The target was a bacterial coenzyme Q-binding protein COQ10 START domain-containing protein.

Target sequence: MRSVLRMRMHAPAERIFALAADIERWPQRLPHYRYVRRLPDPRGERRFAMGARRGLIPVRWEAVQRPRPSDGVIEFEHVGGVTRGMQVAWRLDESDDGVEVSIEHDLRLRWQIIGEWVASRIIGPQFVEAIARRTLYRVKQLAEGGAA

Starting minibinder sequence: NILKKLIADIQEFSGEMSDHIKETLTEWAEEGVKEPEAFDEFKTILKTFRDFLLQVGVPVINASPPALAAGLKKDVEQYIADINYYEELLDNQ

Here is the predicted structure of the unmutated complex.
Amino acid sequence: MRSVLRMRMHAPAERIFALAADIERWPQRLPHYRYVRRLPDPRGERRFAMGARRGLIPVRWEAVQRPRPSDGVIEFEHVGGVTRGMQVAWRLDESDDGVEVSIEHDLRLRWQIIGEWVASRIIGPQFVEAIARRTLYRVKQLAEGGAA
Amino acid sequence: NILKKLIADIQEFSGEMSDHIKETLTEWAEEGVKEPEAFDEFKTILKTFRDFLLQVGVPVINASPPALAAGLKKDVEQYIADINYYEELLDNQ
């Protein structure tokens, strides 16, 4: 299953990138995030245990973050939890009318036979897209200097 | 074989959903969550899990030799009973 969320932000791309890349500050900046904790990684990558809420329903995963500032891209690979194997890419596309920020999810569940059914009917709509849309909206608010 | 793998995949995902439901209820009890909006969202999760069990689980059980599917059948029956209990519990809040 693949999905793309897009949102236009009227703020410098560098500011948007900094907010989206600094995920250890997300629990302080994004109300739906409960924690982001740096984990040890045998390969020295930026690995995190992450917890959020969809409403009051807790959701947890582990991810490796790979920021690519020269390309305006932030990649995540889910390496733990129900969504492990999912690939995520944030892309910042500058224009004369602000910055179009997109989040692409490529949801590849570990269950080979039922994985597409589960991804398209349950995990994608109920957890992945709901959380990502709220994250994108909150980053827009912070980047544009707005409070709630 | 493919059928054994399919049964195992269904059991593993069902276990993850059941654990998530139990963890949510445990955290709500510890935090004193009483919000009606939270109950509505949780009912959606329960309905989604029931739909998986009925639309994926039961057809696989019916298409499998009884001995091969016995564990899955027991799991599906228990999970449906648990979902019914949780929905009744939430309706009485």

All structures and changes in binding described here were computed predictions, and none was checked by experiment.

The first variant made the substitution A29E in helix 1 of the binder, where A29 had no lasting contact with the target. The prediction was that if A29E were introduced, binding would stay about the same. The glutamate found no steady partner either, which probably explained why the added charge mattered so little. The starting sequence remained the working design.

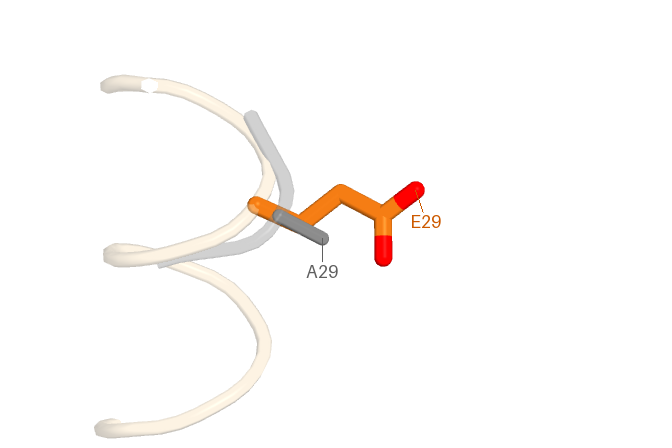
A29E is shown with the old side chain gray and the new one orange; target residues, blue in close-ups, were too distant to be drawn. In every panel, a dashed line is a polar contact in that particular model; the text follows the consensus of the predictions, so the two can differ.

D9Q in helix 1 was paired with E41F in helix 2. D9 had rested against target W111 and I114 and hydrogen-bonded to the Q112 backbone, while E41 had only grazed target residues R54 through I57. The pair seemed to leave predicted affinity far higher. Q9 hydrogen-bonded to the target backbone at Q112, I113 and I114, and F41 lay against target R54 and I57, with binder T24 and F42 also reaching I57. The longer amide plausibly reached more backbone, and the ring probably suited a partly nonpolar patch, but their shares could not be separated. Both entered the working design.

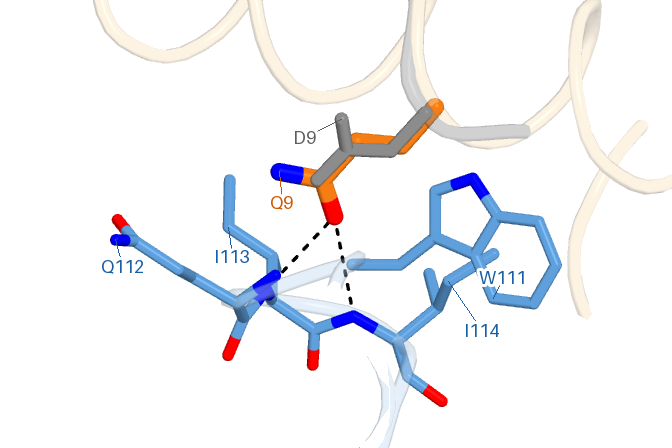
D9Q is shown with target W111, Q112, I113 and I114.

Q9N and F13D changed the glutamine that held the target's Q112–I114 backbone and the phenylalanine that sat among target W111, I114, V118 and I122. In this variant, modelled binding was far weaker than in the working design. No reliable bound arrangement emerged. A shorter amide might have fallen short of the backbone, and a carboxylate would be costly to bury in a hydrophobic patch. Neither was kept.

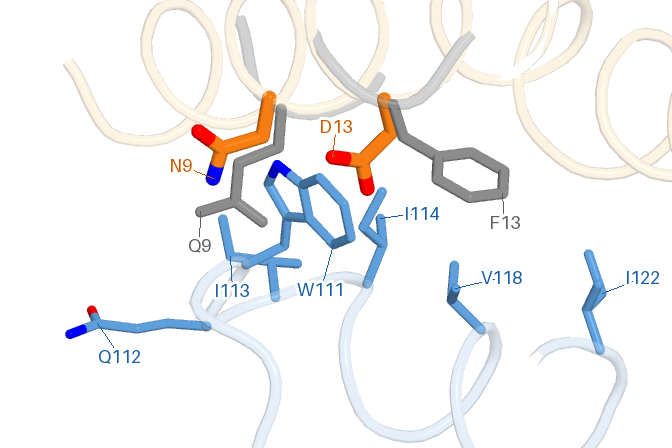
F13D and Q9N are overlaid on the earlier design's pose, with target W111, Q112, I113, I114, V118 and I122.

F13Y and E16D were made together in helix 1. F13 had occupied that same hydrophobic patch, and E16 had formed a salt bridge with target R110 while touching W111. If both were introduced, binding was expected to weaken. Y13 retained the neighbours of phenylalanine, and D16 kept the salt bridge but lost W111. Burial of the tyrosine hydroxyl or the shorter reach of aspartate could have been responsible. The working design was unchanged.

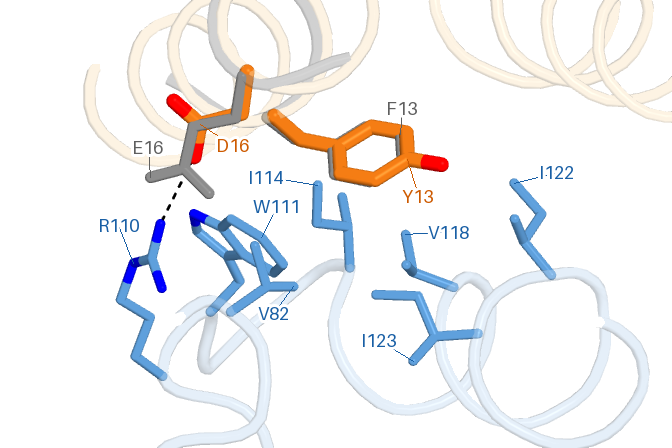
F13Y and E16D are shown with target V82, R110, W111, I114, V118, I122 and I123.

Q55E replaced a helix 2 glutamine that had only brushed target W117. The substitution appeared to leave computed affinity about where it was. E55 formed a salt bridge with target R121, but an exposed ion pair may gain little more than it costs to strip water from the two charges. The working design kept Q55.

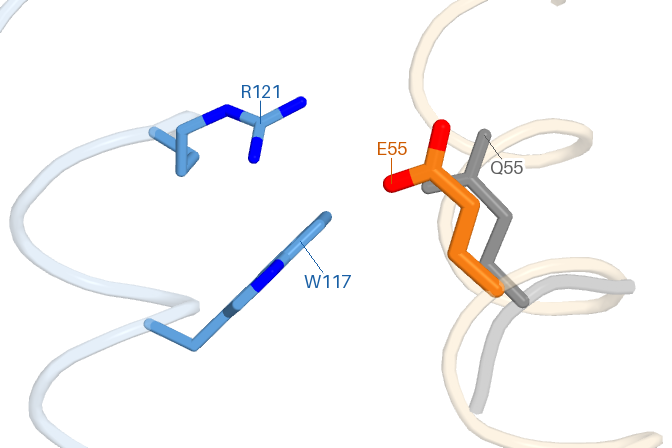
Q55E is shown with target W117 and R121.

Q9S and F52K altered both helices. Q9 had hydrogen-bonded along the target's Q112–I114 backbone, and F52 had leaned on target I114 and W117. In the double variant, predicted binding was much weaker than in the working design. S9 reached only target Q112, K52 touched only W117, and binder E12 lost its hydrogen bond to target W111. Serine was probably too short and lysine too polar for these sites, despite a new salt bridge from binder E16 to target R84. Both were dropped.

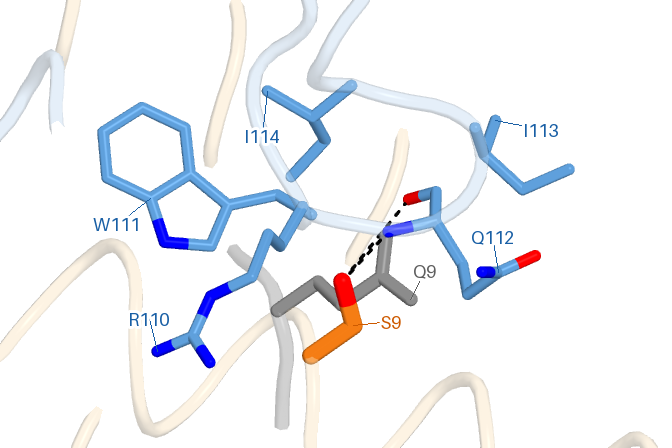
Q9S is shown with target R110, W111, Q112, I113 and I114.

E12I replaced a helix 1 glutamate that had made a salt bridge with target R110 and both touched and hydrogen-bonded to W111. The calculation indicated that binding would weaken if isoleucine were placed there. I12 only skimmed those two residues. Binder F52 and Q55 gained contact with target V118 and W117 respectively, but this apparently did not make up for the lost polar interactions. E12 stayed.

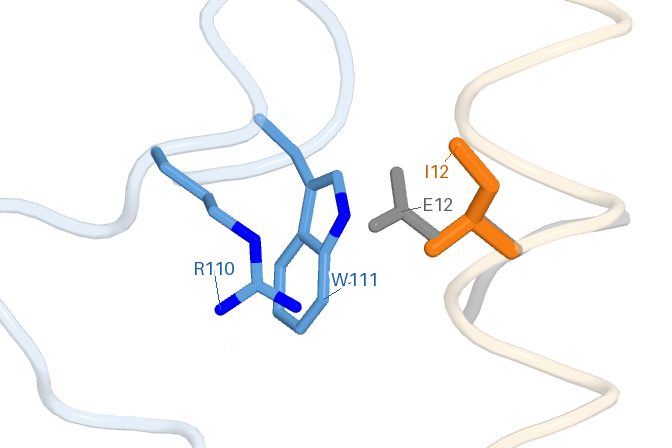
E12I is shown with target R110 and W111.

I10P was combined with E12D in helix 1. I10 had made only glancing contact with target I114, whereas E12 had engaged target R110 and W111. Together they seemed to leave predicted affinity far lower. The binder could not be placed on the target with confidence, so no new contacts could be read. Proline lacks the backbone hydrogen that a helix needs and might have distorted helix 1, although this variant alone could not assign the loss. The pair was set aside.

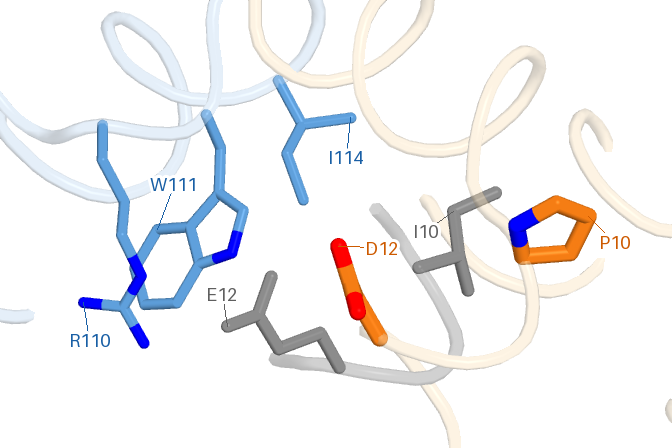
E12D and I10P are overlaid on the earlier design's pose, with target R110, W111 and I114.

L6A shortened a helix 1 side chain that had rested on target I113. In the L6A variant, the modelled association was stronger than in the working design. A6 still touched I113, while binder F52 gained target V118 and binder Q55 settled against target W117. The smaller residue may have let the binder sit more snugly along this target helix. L6A was carried forward with D9Q and E41F.

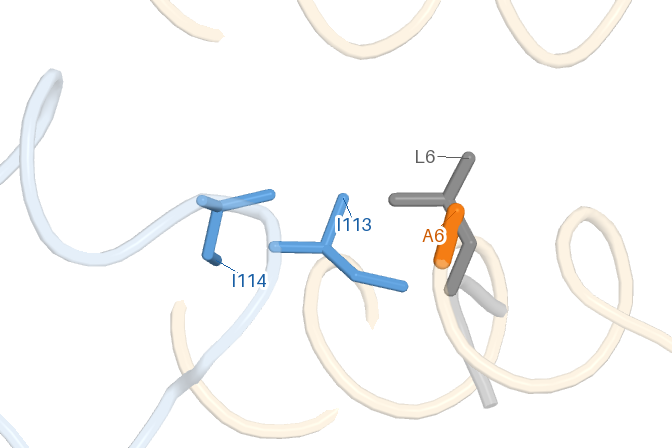
L6A is shown with target I113 and I114.

E12D was then made alone, at the glutamate that paired with target R110 and hydrogen-bonded to W111. If aspartate took its place, binding was predicted to stay about the same. D12 preserved those interactions, although binder Q55 no longer rested on target W117. Set beside E12I, this suggested that the carboxylate mattered more than side-chain length, and it pointed to proline as the likelier problem in the I10P and E12D pair. The working design retained E12.

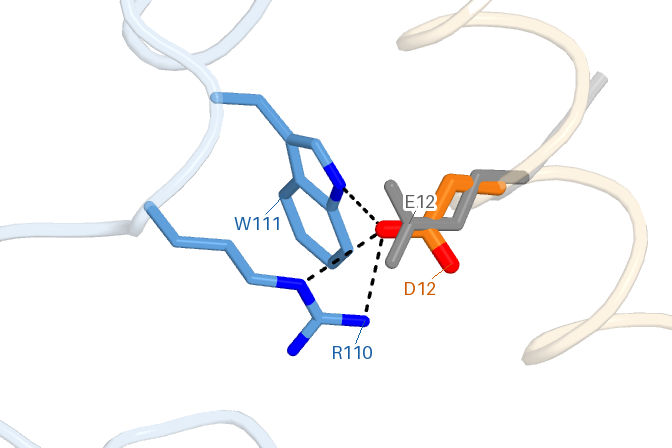
E12D is shown with target R110 and W111.

W28F in helix 1 and A38P in helix 2 changed two residues that had touched target L56, with W28 also hydrogen-bonding to its backbone. The combination appeared to leave computed affinity much lower. Both new residues still touched L56, and binder I45 gained target I57, but the hydrogen bond was gone. Phenylalanine has no ring NH to donate, and proline might have strained helix 2, so either could have contributed. Neither was adopted.

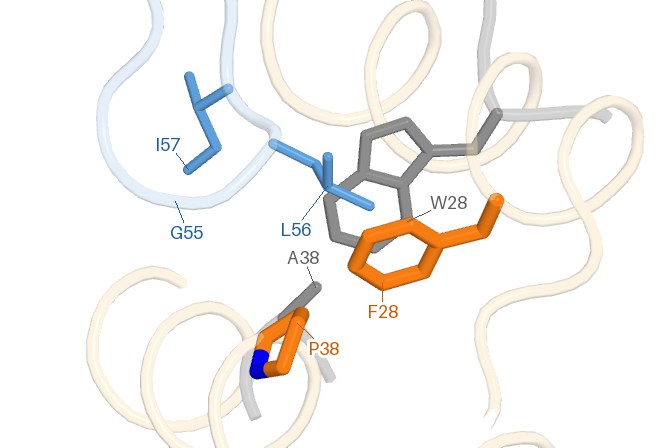
W28F and A38P are shown with target G55, L56 and I57.

E12W and Q55W put a tryptophan on each helix. E12 had engaged target R110 and W111, and Q55 had lain against target W117 while hydrogen-bonding to R121. In this variant, predicted binding was far weaker than in the working design. The modelling gave no dependable complex. Bulky rings in place of two polar partners for target arginines might have removed useful interactions and crowded the interface. Both were discarded.

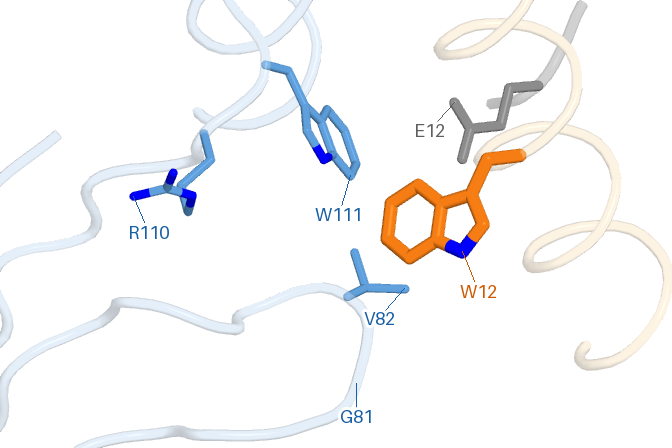
E12W is shown with target G81, V82, R110 and W111.

E31G changed a glutamate near the end of helix 1 that had formed a salt bridge with target R53. If glycine were introduced there, binding was expected to weaken. G31 had no persistent target contact, though binder F41 picked up target F127. Loss of the ion pair was the simplest explanation, and the flexibility of glycine may also have loosened the helix end. E31 was retained.

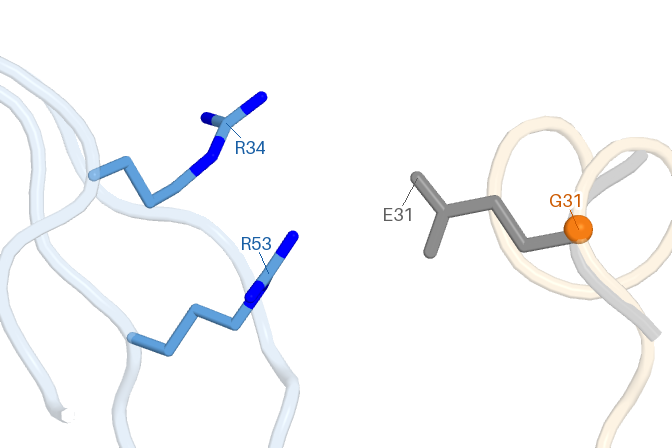
E31G is shown with target R34 and R53.

Q9V was tried with F41M. Q9 had held the target's Q112–I114 backbone, and F41 had covered target R54, G55 and I57. The two substitutions seemed to leave modelled affinity far lower. No trustworthy placement of the binder was obtained. Valine cannot make side-chain hydrogen bonds and methionine lacks a flat, rigid ring, so both sites might have suffered. The working design stood.

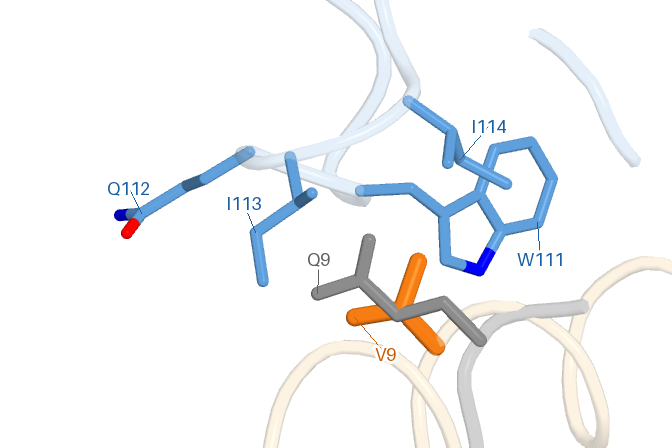
Q9V is shown with target W111, Q112, I113 and I114.

T48L and Q55E were combined in helix 2. T48 had touched target I122, while Q55 had touched target W117 and hydrogen-bonded to R121. In this variant, predicted binding was far stronger than in the working design. L48 contacted target I122 and Q126, E55 kept W117 and formed a salt bridge with R121, and binder F41 also reached Q126. Because Q55E alone had made little difference, the larger nonpolar surface of leucine was the likelier cause. That comparison predated L6A, however, so a joint effect remained possible. Both joined the working design.

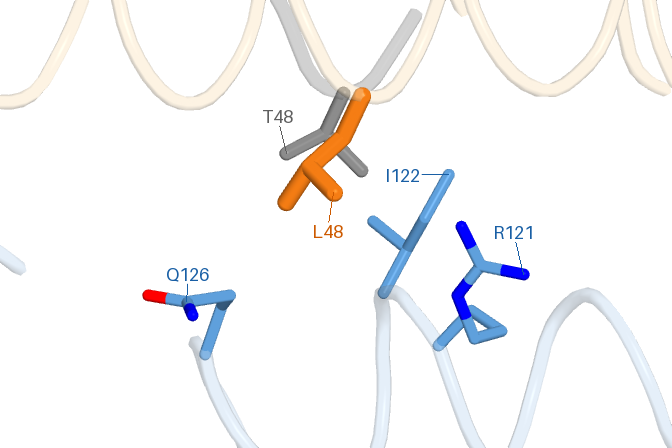
T48L is shown with target R121, I122 and Q126.

F42V and E55W also lay in helix 2. F42 had touched target I57, and E55 had rested on target W117 while pairing with R121. If both were introduced, computed binding would weaken sharply. V42 still met I57, but W55 lost the salt bridge and hardly reached W117. Binder T24 lost target P58, and binder E27 lost its salt bridges to target R34 and R53, suggesting that the disturbance spread to helix 1. Neither substitution was kept.

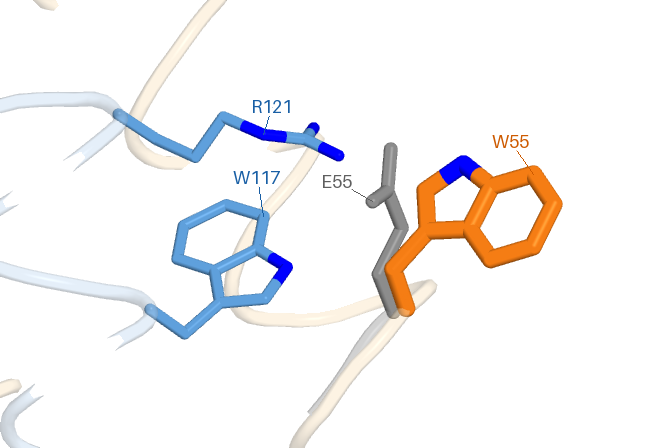
E55W is shown with target W117 and R121.

A6V and F52V replaced the alanine beside target I113 and the phenylalanine that had spanned target I114, W117 and V118. They appeared to leave predicted affinity much lower. V6 still touched I113, while V52 now met target W117, R121 and I122. Although some contacts formed elsewhere, binder Q9 lost its hydrogen bond to target Q112, and binder F13 lost target I114 and I122. More bulk at position 6, less at 52, or both might have shifted the binder out of register. The pair was rejected.

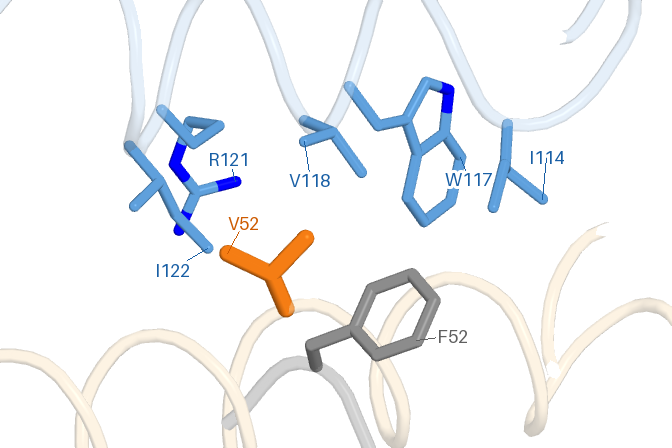
F52V is shown with target I114, W117, V118, R121 and I122.

W28L and F41L exchanged two aromatic residues for leucine. W28 had touched target L56 and hydrogen-bonded to its backbone, and F41 had contacted target R54, G55, I57 and Q126. In this variant, modelled binding was far weaker than in the working design. L28 touched L56 without the hydrogen bond, and L41 kept only R54. Binder H20 and T24 also lost interactions with target P58, as did binder E27 with target R34. The leucines probably held this target loop less well, though their effects were not separated. Neither was carried forward.

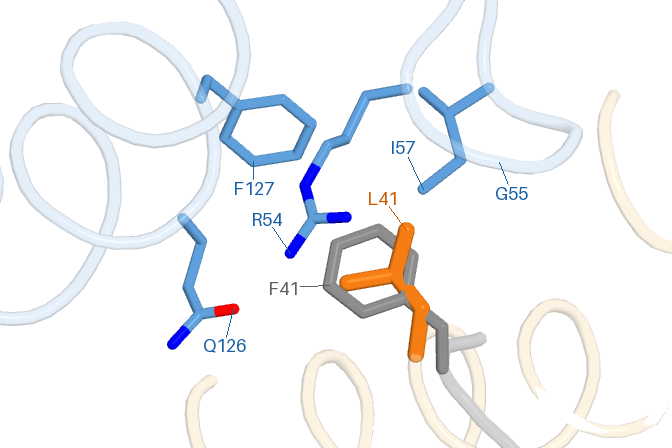
F41L is shown with target R54, G55, I57, Q126 and F127.

The best design overall carried L6A, D9Q, E41F, T48L and Q55E. It had a confidently modelled interface and was predicted to bind far better than the starting design.

Final sequence: NILKKAIAQIQEFSGEMSDHIKETLTEWAEEGVKEPEAFDFFKTILKLFRDFLLEVGVPVINASPPALAAGLKKDVEQYIADINYYEELLDNQ

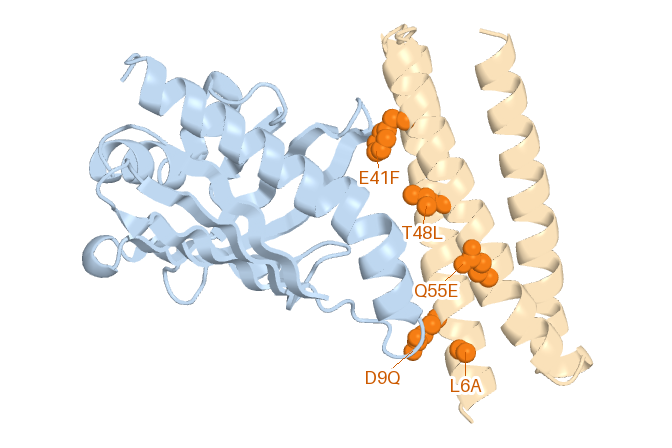
The final complex is shown with the target pale blue, the binder pale orange and the side chains that differ from the start as orange spheres.

The predictions favored a binder that covered the target's hydrophobic helical surface from I114 to F127, using aromatic rings at binder positions 13 and 52 and leucine at 48, with a small alanine at 6 beside target I113. They also favored hydrogen bonds to target backbone, from binder Q9 to Q112–I114 and from binder W28 to L56, with binder F41 and F42 against target I57. Acidic residues at binder positions 12 and 31 suited target R110 and R53, and either acid served at 12. Binder E55 paired with target R121 but showed no predicted benefit alone.

The predictions disfavored removing the acids at 12 or 31. Variants that put proline in a helix, charge on the hydrophobic face or tryptophan at 12 or 55 also fared poorly, as did those that shortened Q9 or shrank the interface aromatics. Those changes, like several of the favored ones, were made in pairs, so the preference at each position remained an inference.